Fitting a nanobody to a charged face of the MnmE G domain

A surface crowded with both acids and bases is awkward to bind, because a charge that suits one neighbour may repel the next. This site on the TrmE-type G domain of the tRNA modification GTPase MnmE, from Nitratiruptor sp., posed that problem, with lysines, aspartates and glutamates interspersed among hydrophobic side chains across a helix and nearby loops.

Target sequence: GFKVAIIGKPNTGKSSLLNALLDYERAIVSDIAGTTRDTIEESVRIGTHLVRFVDTAGIREAHDTIEKIGIERSIQAIEESDIVIAMFDASKPLDAEDKKILELIESYKDQKEFIVVANKVDKGKHLDLSDFDALYMSVKKEITPLTQKLQKLLD

Starting nanobody: QLQLVESGGGLVQAGGSMRLSCAASGSISKYMMGWHRQAPGKQRELVAAIFLRATSYDDSVKGRFTISRDNTKNTVYLQMNSLKVEDTAVYYCARYDNPDSDIPDYWGQGTQVTVSS

Every structure and every effect on binding here was computed, with predicted interfaces scored in place of measurements. Each step made one or more swaps in the parent, the best design up to that point. Swaps always refer to the binder, and numbering runs sequentially along each chain, without an antibody scheme.

The first step, R53→K + Y57→S + P99→Y, outperformed the starting design in silico and became the parent. In CDR2, K53 still lay against target D131 and F132 but lacked arginine's salt bridge to E106, while S57 kept the backbone hydrogen bonds to target H126. In CDR3, Y99 rested on target K100, which proline had only grazed. This step alone could not apportion the credit.

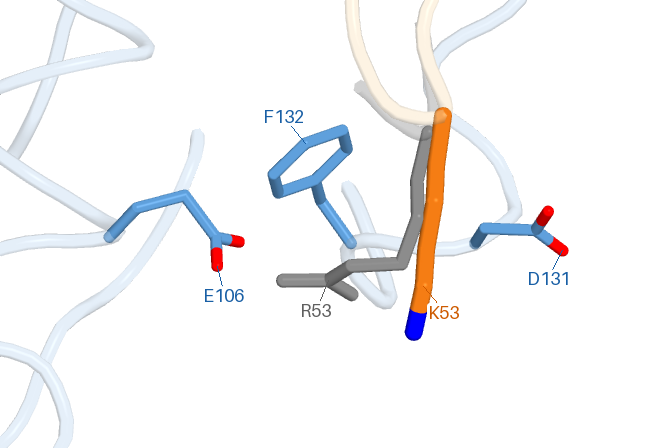
R53→K beside target E106, D131 and F132, with the old side chain gray, the new one orange and target residues blue. Each close-up shows one of several predicted models, with close polar atoms joined by dashes; the text follows the consensus of the predictions, so the two can differ.

F51→D + A54→Y + T55→Y + S57→L scored far below the parent and was dropped. No reliable pose emerged. Binder F51 had covered target K99, L102 and E103, and A54 had nestled against target L94 and L102. Adding charge or bulk to that largely hydrophobic contact was a plausible cause.

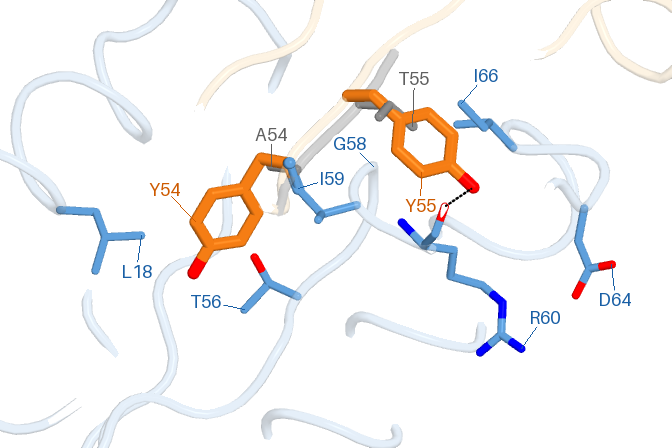
A54→Y + T55→Y near target I59, R60 and I66, with the old binder overlaid on the new pose.

K53→Y + D97→E + D100→Y + D102→N was predicted to be neutral, so the parent stayed. Replacing binder D100 and D102 removed close approaches to the target acids E97 and D95, but also cost the salt bridge to target K100. Those effects may have cancelled.

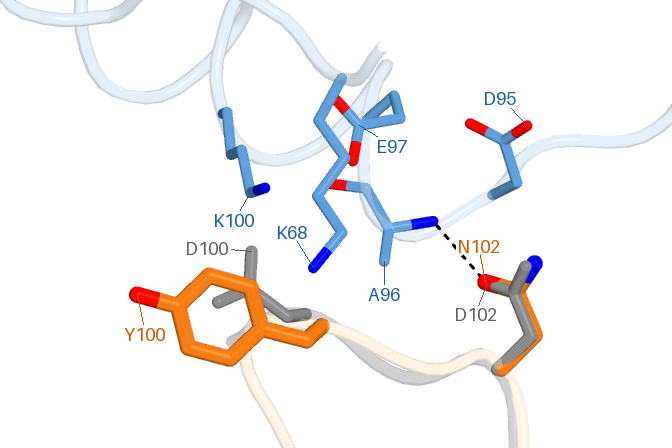
D100→Y + D102→N with target K68, D95, A96, E97 and K100.

T55→K underperformed in silico and was not kept. Lysine preserved the main-chain hydrogen bond to target D128 but formed no salt bridge with it. Among shifts elsewhere, binder A49 and A54 both came away from target L94, so the cost may have been indirect.

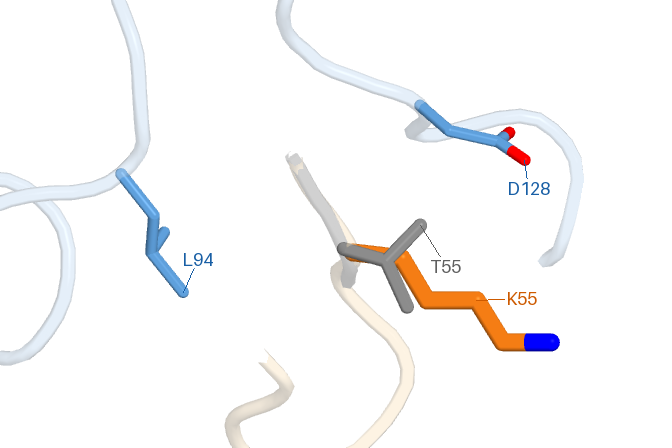
T55→K beside target L94 and D128.

For K53→R + A54→Y + D100→E, the predicted effect was strongly negative, and the parent stood. The binder could not be placed with confidence. Arginine had fitted at 53 in the starting design and glutamate retained the charge at 100, so suspicion fell on tyrosine crowding the space by target L94 and L102, though it was never tested alone.

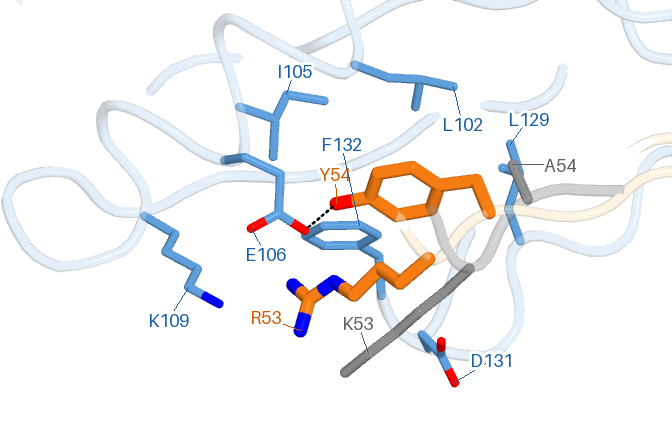
A54→Y + K53→R among target L102, E106, D131 and F132.

F51→E + L52→V + D97→K was far inferior by the score and was discarded. The predicted pose was unreliable. Binder F51 and L52 had both pressed on target L102, whereas D97 had scarcely reached the target. An acid near target E103 and a shorter side chain next to it may have undone that packing.

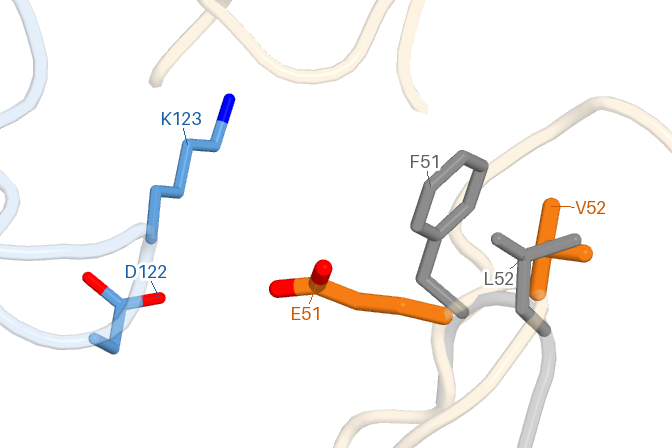
F51→E + L52→V near target D122 and K123, with the old binder overlaid on the new pose.

K53→F + T55→M + Y99→N scored about level with the parent and was not adopted. F53 met target D131 and F132 as lysine had, and M55 added packing against target D128, while N99 gave up the contact with target K100. A positive charge at binder position 53 appeared dispensable.

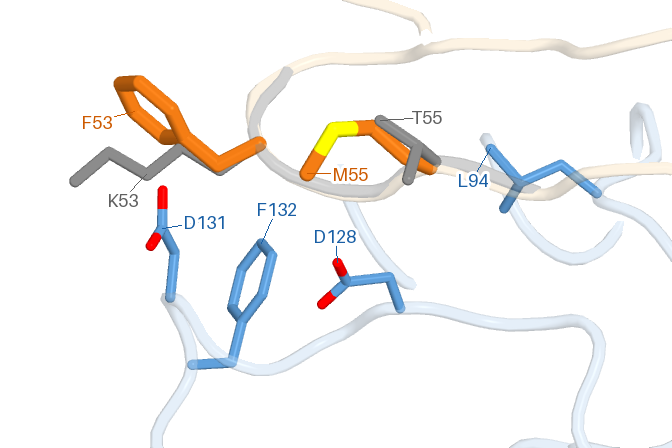
T55→M + K53→F with target L94, D128, D131 and F132.

S57→Y was predicted to be deleterious, and serine stayed. This reversal isolated one swap from the first step, supporting a share of the credit for S57. Both residues bonded to target H126 through their backbone, but with tyrosine, binder A49 and A54 lost touch with target L94. The smaller side chain may have let CDR2 settle closer.

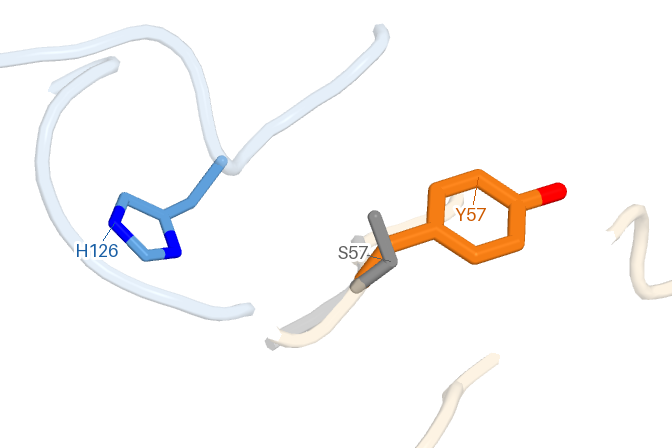
S57→Y beside target H126.

F51→Y + T55→L + Y99→D scored below the parent and was set aside. Yet Y51 added a hydrogen bond to target E103, L55 leaned on target D128, and binder D99 formed a salt bridge with target K99, albeit close to the like charge of E103. These mostly favorable-looking contacts did not explain the decline.

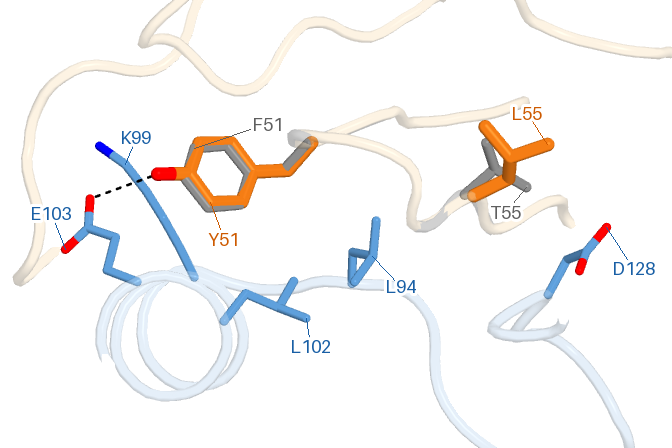
F51→Y + T55→L with target L94, K99, L102, E103 and D128.

Y99→E had a positive predicted effect and was carried forward. Glutamate only brushed target A96, E97 and K100, where tyrosine had packed against K100. Binder M32 gained contact with target K99, while A54 lost its contact with target L94. The gain belonged to this single swap, but the contacts offered no clear reason for it.

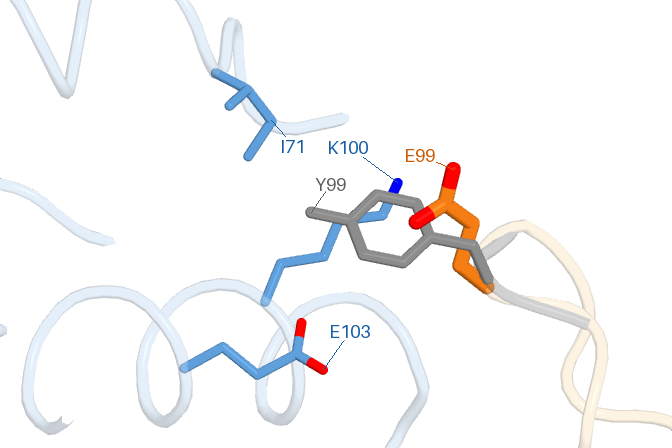
Y99→E near target I71, K100 and E103.

M32→V + L52→Y + K53→R + T55→K underperformed severely in silico and was rejected. No trustworthy pose remained to inspect. In the parent, M32 had touched target L94, D95 and K99, and L52 had touched target L102 and E106. Resizing both may have spoiled the fit, and T55→K had already been unfavorable alone.

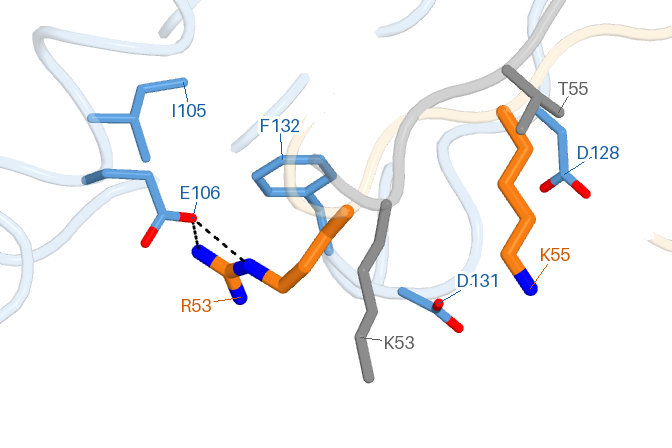
K53→R + T55→K with target E106, D128, D131 and F132.

M32→I + K53→R + E99→D + D102→N was slightly superior by the score, making it the new parent. R53 restored the salt bridge to target E106, and binder D99 paired with target K99. N102 kept the hydrogen bond to the backbone of target A96 without setting an acid beside D95. In CDR1, I32 held on to target D95 and K99 but not L94. The small gain could not be assigned to any one swap.

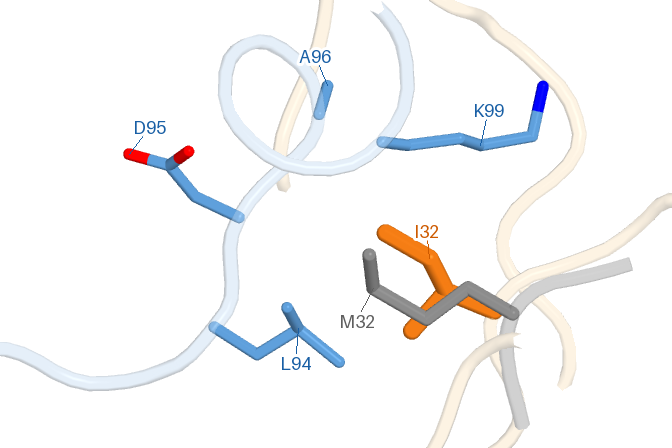
M32→I beside target L94, D95, A96 and K99.

A49→F was predicted to be strongly deleterious, so alanine remained. The ring still touched target L94, but binder S56 no longer packed there, S57 lost its main-chain pairing with target H126, and R53 left target F132. The extra bulk probably wedged CDR2 away from the surface.

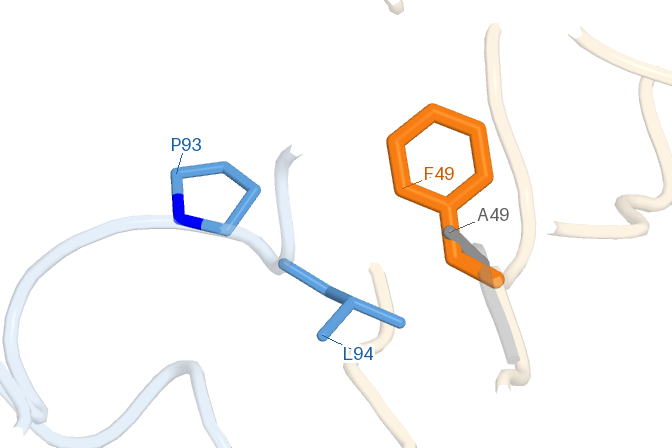
A49→F against target P93 and L94.

Y96→Q scored slightly above the parent and was kept. This CDR3 tyrosine had made no consistent contact, and glutamine only skimmed target A96, leaving the modest gain unexplained.

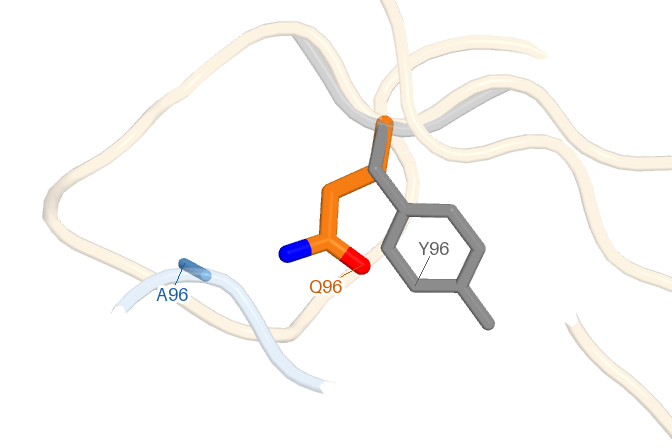
Y96→Q near target A96.

That design was the best overall, scoring far above the start with a confidently predicted interface. It carried M32→I + Y57→S + Y96→Q + P99→D + D102→N, with position 53 back at arginine.

Final nanobody: QLQLVESGGGLVQAGGSMRLSCAASGSISKYIMGWHRQAPGKQRELVAAIFLRATSSDDSVKGRFTISRDNTKNTVYLQMNSLKVEDTAVYYCARQDNDDSNIPDYWGQGTQVTVSS

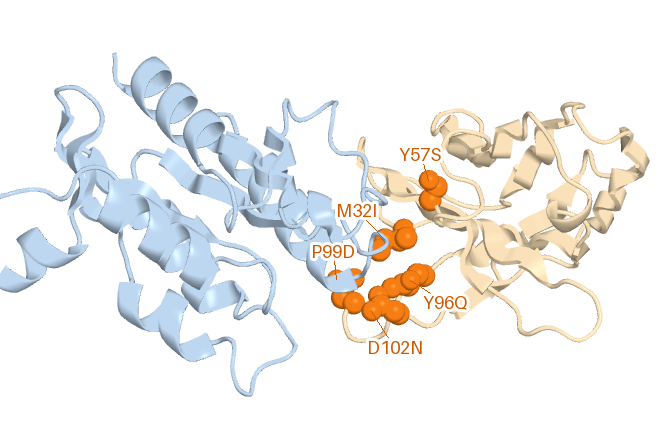
The whole final complex, with the target pale blue, the binder pale orange and side chains that differ from the start as orange spheres.

The predictions favored a binder built around a close-fitting CDR2. Hydrophobic F51 and L52 covered target L102, small A49 and A54 sat against target L94 and L102 respectively, and T55, S56 and S57 hydrogen-bonded to the target backbone at D128, L94 and H126. Binder position 53 was more permissive, although arginine offered a salt bridge to target E106.

Around that core, the predictions favored an aliphatic residue at binder position 32 and a polar CDR3: glutamine at 96, acids at 99 and 100 facing target K99, K100 and K68, and, more tentatively, a neutral amide at 102 beside target D95. They argued most directly against an aromatic ring at binder position 49 or 57 and lysine at 55. On the evidence of combined swaps only, an acid at 51 and tyrosine at 54 were also best avoided.